The target is a bacterial ASCH domain-containing protein.

Target sequence: MKGLIIKPNWADLILSGKKTWEIRGSNTKIRGTIALIKSGTGMIFGTAVLTKSFHVTQTALDQGFRNHRIPETVEITYEKPHVWELTAVKRFEEPIPYTHPKGAVIWVNLPDELF

Starting nanobody, numbered sequentially along the chain: QVQLQESGGGLVQPGGSLRLSCAASGFTFDDVNMYWVRQAPEKGLEWVSTINEKGSSTYYKDSVKGRFTVSRDNAKNTLYLQMNSLKPEDAAQYYCAKAIDLGGARSGGLGKGIYRGQGTQVTVSS

This is the structural model for those sequences.
């Protein structure tokens, strides 16, 4: 299973179901169930289903607060921002430790046996 | 072989403090995140705290934030948990833990993907 590394504050919004749009700098072809990792913690907090990846305009970002939960005070610096749309969030009762591969910043390959 | 030995548990009144220690050997201690987990009677393992390999980043379960402080001394291969303002719900067997290597993972859930020691008992009673 692929694990997505997300800053803890954004990951909490995803895990609560409030944030359905994870904003990234590029497209992804990964689809289906992914693990949700809070960056720096060495732990998996839940799963989501990645359903779509699409380029987003600044107008869509300005109108999309309900989905991305990013305040206007936070600058989005990507040249071509993309929405990675996450649904079917399952928050684990207890987070799962994993050994973080050195140099991994976006994705981690996790053995299915962890789940 | 990974070895973890917890100590410093005991009986304390509500509002009291304890400091747990964990002696580690059999792996490169300063290369890995370390964890505190706990288990109350008839309950599953509960994650309490995480500290990164350098000790520069710490993470806590919400119910212990502001009361517990995790630290490490990499020169001594030792993990610590300072527990302040203890509550009855903190009473548990406390374990220090290390995640198993990804190439060796054989199980899921909190208790299946970690090495842990024998634990140390924390009891909170008035």
């Amino acid at each position: 299973m692929k694990g997505l590394i997300i800053k803890p504050n954004w990951a909490d919004l995803i895990l609560s179901g409030k944030k359905t749009w994870e904003i990234r700098g590029s497209n992804t072809k990964i689809r289906g169930t992914i693990a949700l990792i809070k960056s720096g913690t060495g732990m998996i907090f839940g799963t989501a289903v990645l359903t779509k990846s699409f380029h987003v305009t600044q107008t869509a970002l300005d109108q999309g607060f309900r989905n991305h939960r990013i305040p206007e005070t936070v600058e989005i610096t990507y040249e071509k921002p993309h929405v990675w749309e996450l649904t079917a969030v399952k928050r684990f009762e207890e987070p799962i430790p994993y050994t973080h591969p050195k140099g991994a910043v976006i994705w981690v390959n996790l053995p299915d046996e962890l789940f | 072989q990974v070895q973890l030995q917890e100590s410093g548990g005991g009986l304390v009144q509500p509002g009291g403090s304890l400091r747990l220690s964990c002696a580690a050997s059999g792996f490169t201690f300063d290369d890995v995140n370390m964890y505190w987990v706990r288990q109350a009677p008839e309950k599953g393992l509960e994650w309490v705290s995480t500290i990164n390999e350098k000790g520069s980043s710490t993470y806590y379960k919400d119910s212990v934030k502001g009361r517990f402080t995790v630290s490490r001394d990499n020169a001594k291969n030792t993990l610590y948990l300072q527990m302040n303002s203890l509550k009855p719900e903190d009473a548990a067997q406390y374990y220090c833990a290390k995640a198993i290597d990804l190439g060796g993972a054989r199980s899921g859930g909190l208790g299946k993907g970690i090495y842990r020691g024998q634990g140390t008992q924390v009891t909170v009673s008035s």

Every structure here is predicted, and every outcome is computed from those structures rather than measured.

## Variant 1: Y35N

The mutation Y35N, in the binder's CDR1, gives a large predicted loss against the starting sequence, our initial working design. Y35 hydrogen-bonds to the backbone of target G42 and rests against target M43 and P97. With asparagine, no reliable complex is predicted. Asparagine can form hydrogen bonds too, but it probably lacks the reach and the broad ring needed to serve these partners together.

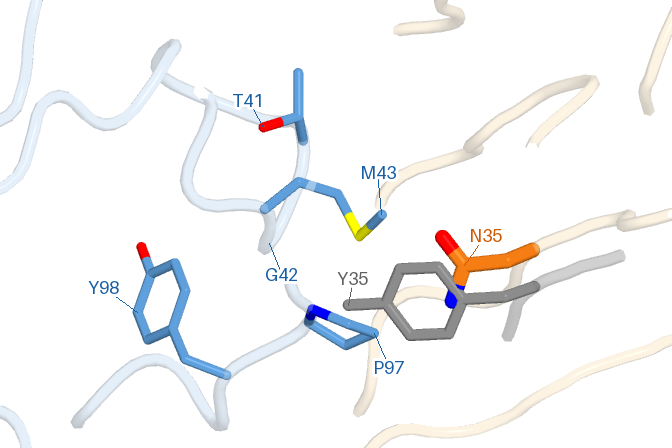
Y35N beside target G42, M43 and P97, with the old side chain in gray, the new one in orange and target residues in blue. Here and below, any dashes link polar atoms that lie close in one sampled model; the text counts only contacts that most of the models share.

## Variant 2: L110P

In CDR3, L110P is computed to be strongly unfavorable. The leucine lies against target E94 and P97, whereas the proline variant cannot be placed on the target with confidence. Proline offers less reach, restricts the backbone and removes an amide hydrogen, so either lost packing or a distorted loop could be responsible.

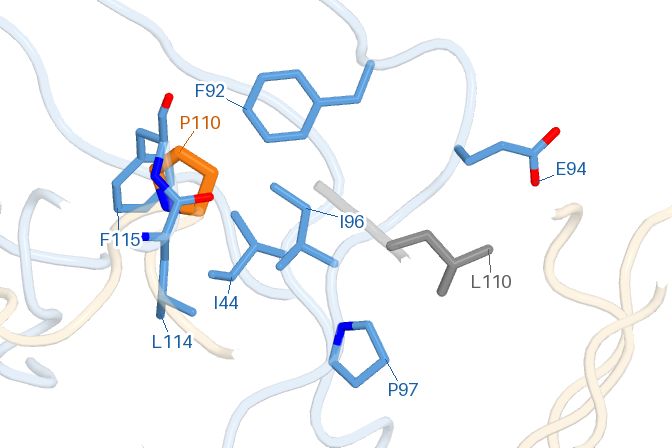
L110P overlaid on the working design's pose, near target E94, I96 and P97.

## Variant 3: R106S

R106S brings a predicted loss. This CDR3 arginine only grazes target E113, yet with serine the binding mode becomes uncertain. Opposite charges attract without close packing, so the arginine may contribute more beside that glutamate than its light contact suggests.

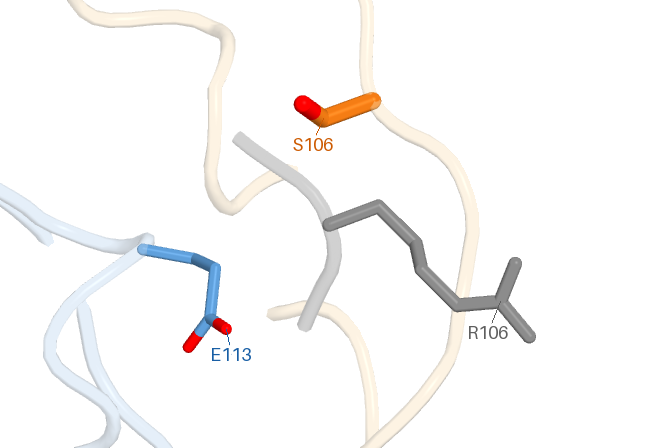
R106S superimposed on the working design's pose, with target E113.

## Variant 4: Y35W

A large predicted loss follows from Y35W. Tryptophan keeps an aromatic surface that might cover target M43 and P97, but no convincing complex emerges. Its ring system is bulkier, and it has no hydroxyl to offer the backbone of target G42. Aromatic character alone appears insufficient here.

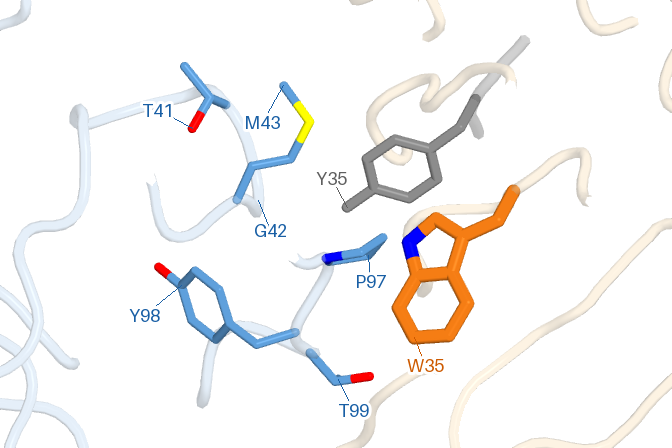
Y35W among target G42, M43, P97 and Y98.

## Variant 5: Y35V

Y35V is strongly unfavorable in the computation, and it leaves the binder without a well-defined position on the target. Valine is hydrophobic, but it is short and its side chain cannot hydrogen-bond. It presumably gives up both the link to target G42 and much of the packing against target M43 and P97.

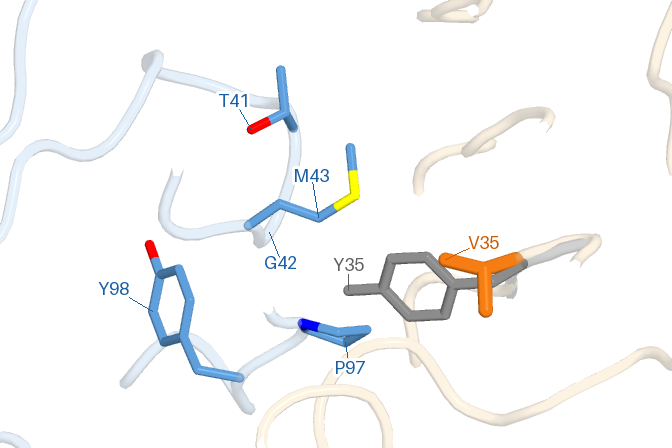
Y35V laid over the working design's pose, near target G42, M43 and P97.

## Variant 6: L110F

For L110F, the prediction is a large loss. Phenylalanine preserves the hydrophobic character of the leucine that meets target E94 and P97, but the variant has no dependable docked arrangement. Taken with the proline result, this suggests that shape matters: a flat, rigid ring may not fit where a branched aliphatic side chain does.

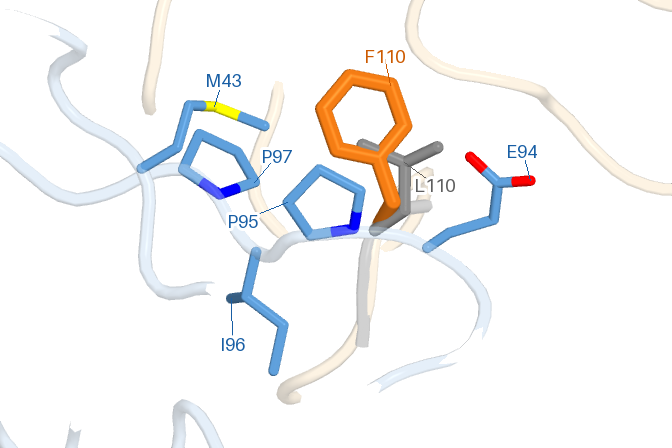
L110F with target E94, P95, I96 and P97.

## Variant 7: G109L

The CDR3 mutation G109L is computed to be unfavorable. In the working design, G109 makes a main-chain hydrogen bond with the backbone of target L114; after the mutation, the complex is too uncertain to assign contacts. Leucine has the same backbone bonding groups, so the likelier difficulty is its bulk or the loss of conformations open to glycine.

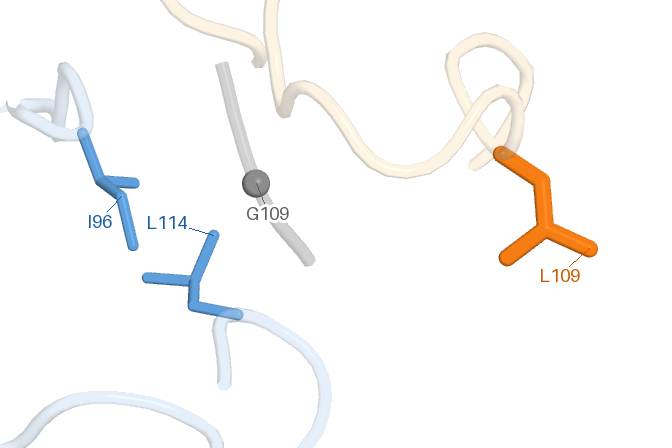
G109L overlaid on the working design's pose, beside target I96 and L114.

## Variant 8: Y35Q

Y35Q produces a large predicted loss, with no trustworthy placement of the binder. Glutamine reaches farther than asparagine and could in principle bond to target G42, but it brings no ring to lay against target M43 and P97. The substitutions at this position together suggest that tyrosine's value lies in combining a flat surface with a well-placed hydroxyl.

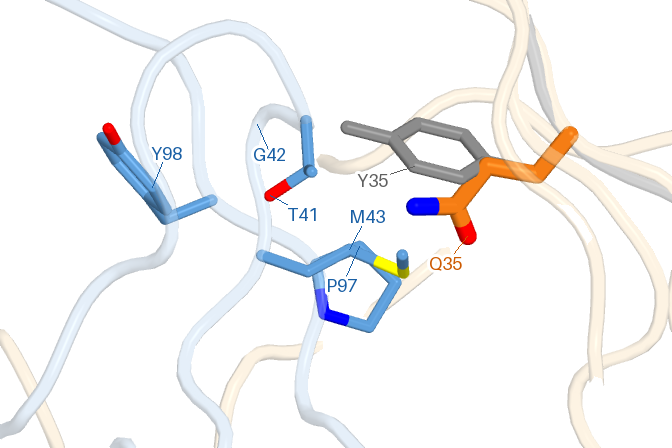
Y35Q superimposed on the working design's pose, with target G42, M43 and P97.

## Variant 9: N33S

In CDR1, N33S is computed to be highly unfavorable. N33 only brushes the target loop of G40, T41 and G42, yet the serine variant yields no reliable complex. Such light contacts do not explain the size of the effect, though asparagine may help shape the binder's surface near Y35.

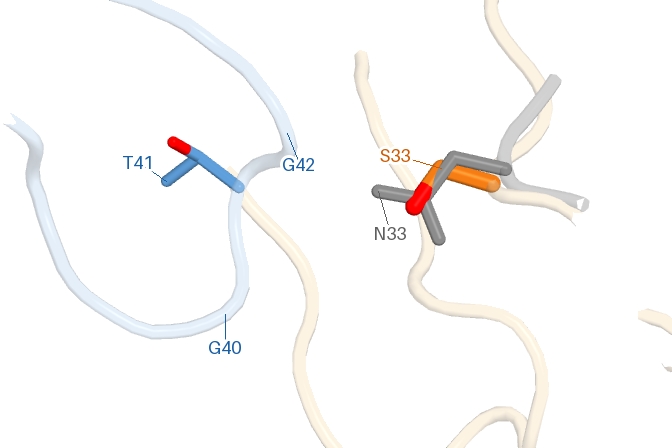
N33S next to target G40, T41 and G42.

## Variant 10: F29E

F29E leads to a large predicted loss. F29 has no persistent contact with the target, but with glutamate the docking becomes uncertain. In nanobodies, a phenylalanine at this point in CDR1 commonly tucks into the domain and supports the loop, so a charge here could disturb the interface indirectly. The starting sequence remains the working design.

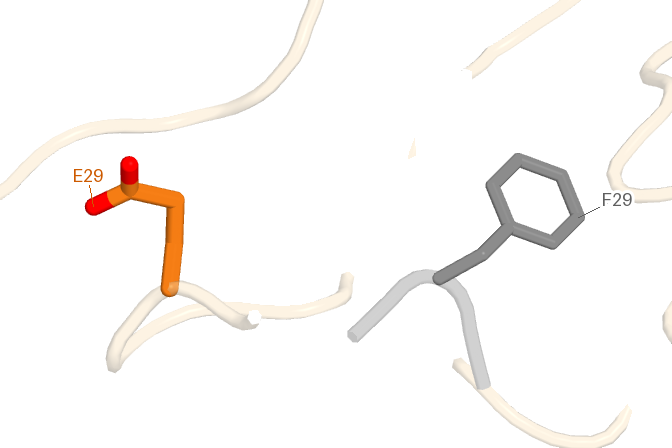
F29E laid over the working design's pose, with no target residue close enough to draw.

## Variant 11: G104V

G104V, in CDR3, gives a predicted gain and joins the working design. Neither glycine nor valine makes a lasting contact with the target, and the changes appear elsewhere. Binder Y59 gains a hydrogen bond to the backbone of target G40, while binder G109 loses its backbone bond to target L114 and binder L110 loses its packing against target E94.

This exchange does not clearly account for the gain. One possibility is that valine, which branches close to the backbone, narrows the range of shapes CDR3 can adopt in a useful way.

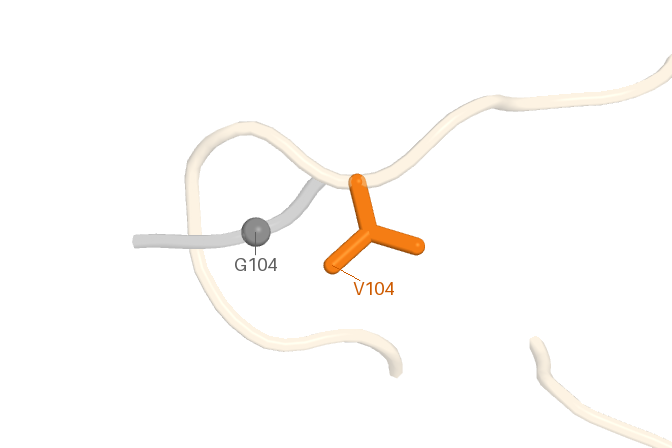
G104V, with no target residue near enough to be shown.

## Variant 12: G113A

Added to G104V, the mutation G113A is computed to be favorable, and the working design now carries both. The CDR3 glycine lightly touches target P97 and L114; the alanine lightly touches target I96 and P97. Elsewhere in the loop, binder S107 gains a backbone-to-backbone hydrogen bond with target E113, and binder L110 recovers its packing against target E94.

Since the added methyl group makes so little direct contact, it probably helps by settling the loop so that other residues meet the target more closely.

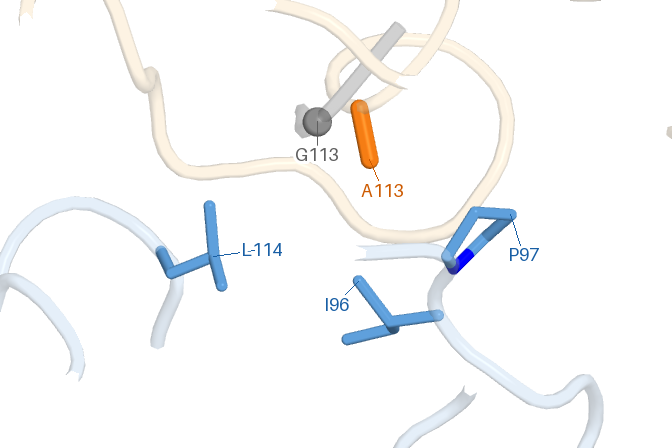
G113A near target I96, P97 and L114.

## Variant 13: D101L

Against the updated working design, D101L shows a large predicted loss. The CDR3 aspartate scarcely reaches target T99, whereas leucine packs against it, but the backbone bond between binder S107 and target E113 disappears. The aspartate may support the loop conformation that allows this bond. A new local contact has to be weighed against what changes along the rest of the loop.

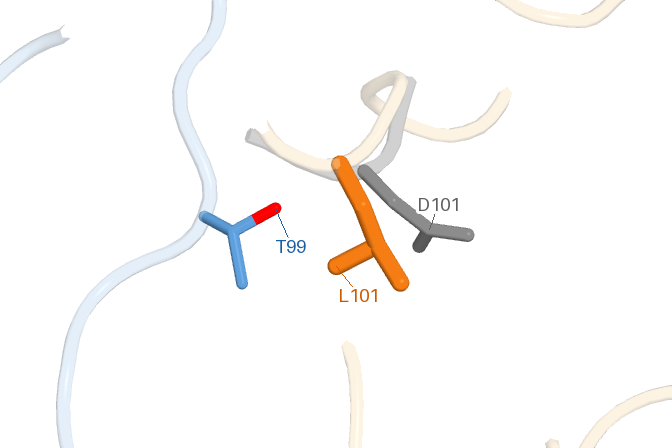
D101L beside target T99.

## Variant 14: G109S

G109S is predicted to be strongly unfavorable. Glycine and serine both make only glancing contact with target I96, so the contacts offer no explanation. Because a small polar residue and the bulkier leucine tried earlier both fare worse than glycine, a reasonable inference is that the loop needs a backbone geometry here that disfavors a side chain.

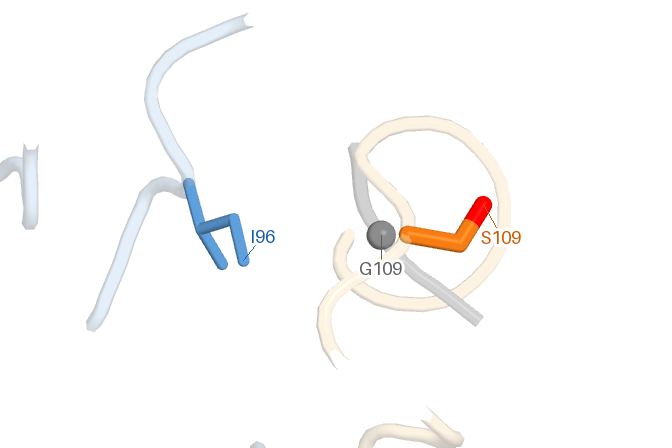
G109S next to target I96.

## Variant 15: G103L

A predicted loss accompanies G103L. Neither residue holds a steady contact with the target, so any cause probably lies within CDR3, perhaps in a turn that relies on glycine. Compare the neighboring position 104, where valine is favorable: adjacent glycines need not play the same role.

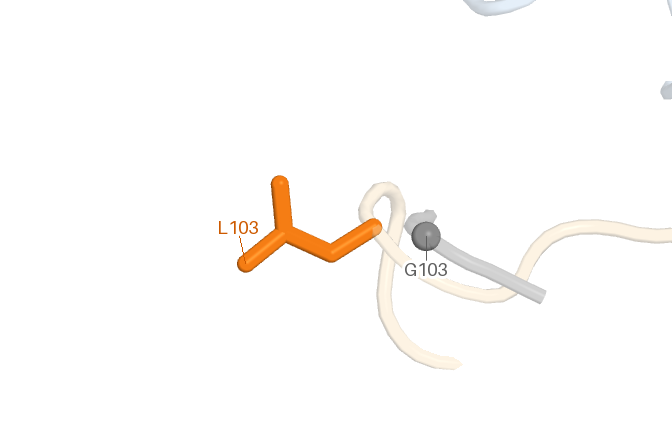
G103L, with no target residue within drawing range.

## Variant 16: Y59S

In CDR2, Y59S is computed to be unfavorable. The tyrosine lies against target G40 and T41; serine keeps the contact with T41 and hydrogen-bonds to the backbone of G40. Elsewhere, binder W47 gains packing against target F45, binder T50 bonds to the backbone of target T41, and binder A113 settles onto target P97. Binder A99, however, loses its packing against target Y98.

The new contacts apparently do not repay what is given up. The tyrosine ring may cover this target loop, and set the binder's angle of approach, better than a small polar side chain can.

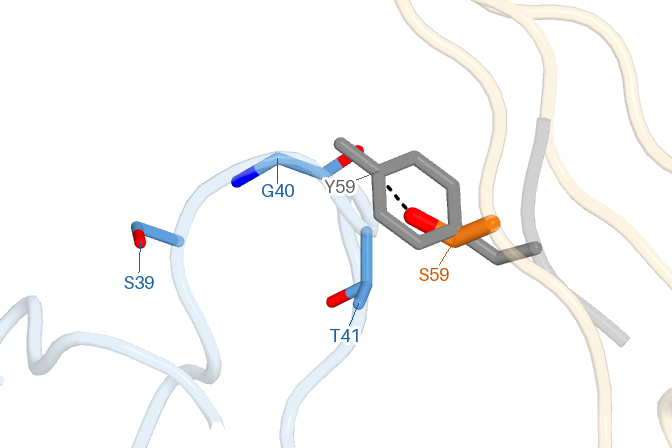
Y59S with target S39, G40 and T41.

## Variant 17: R106Y

With R106Y comes a large predicted loss. The arginine skims target E113 and L114. Tyrosine packs against L114, but the backbone bond from binder S107 to target E113 is lost. Both serine and tyrosine remove a positive charge near that glutamate, which is consistent with an electrostatic role for R106, although an effect on loop shape is also possible.

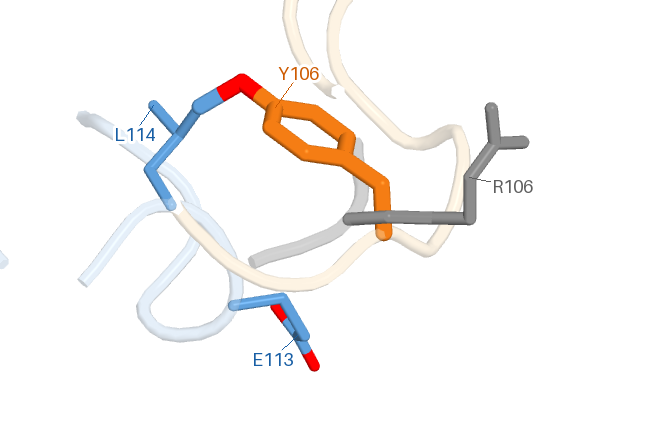
R106Y beside target E113 and L114.

## Variant 18: A99E

A99E is computed to be highly unfavorable. This CDR3 alanine sits against target P97 and Y98, and with glutamate no credible complex is predicted. A longer, charged side chain probably crowds a closely fitted spot and pays a penalty for being shielded from water.

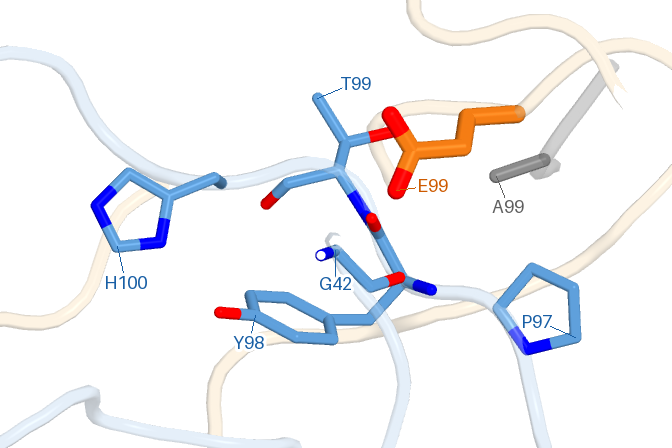
A99E overlaid on the working design's pose, near target G42, P97, Y98 and T99.

## What the target wants from a binder

The best design overall carries G104V and G113A, which together give a large predicted gain over the start and a confidently modelled interface.

Final sequence: QVQLQESGGGLVQPGGSLRLSCAASGFTFDDVNMYWVRQAPEKGLEWVSTINEKGSSTYYKDSVKGRFTVSRDNAKNTLYLQMNSLKPEDAAQYYCAKAIDLGVARSGGLGKAIYRGQGTQVTVSS

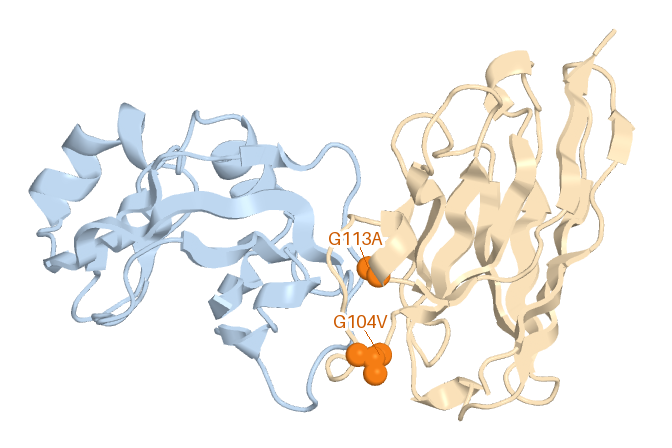
The whole final complex, with the target in pale blue, the binder in pale orange and the side chains of G104V and G113A as orange spheres.

The predictions favor a binder that closely covers two target loop segments, G40 to G42 with the adjoining M43, and E94 to T99. Target P97 is the hub, contacted by binder Y35, A99, L110 and I114. Among the residues compared, the preferred choices are tyrosine at binder position 35, with its ring and hydroxyl, a small uncharged alanine at 99, and leucine at 110. Binder Y59 supplies an aromatic surface against target G40 and T41.

The framework takes part too. Binder W47 lies against target M43 and P95 and has a backbone hydrogen bond to target E94, which also forms a salt bridge with binder K61 and sits close to the like-charged binder E46. These positions are untested, as are binder I100 and L102, which meet target T99 and P111 respectively.

In CDR3, the predictions favor valine at 104 and alanine at 113, probably for their effect on loop shape. In the final model, binder A105 rests on target L114 and binder S107 pairs its backbone with that of target E113. Both variants that gain local packing while losing this bond are strongly unfavorable in the computation.

The predictions argue against resizing the side chains around target P97, placing a negative charge at binder position 99, or assuming that a residue with little target contact is free to change. Binder F29, N33, D101, G103, R106 and G109 touch the target lightly or not at all, yet each is computed to be better than every replacement tried.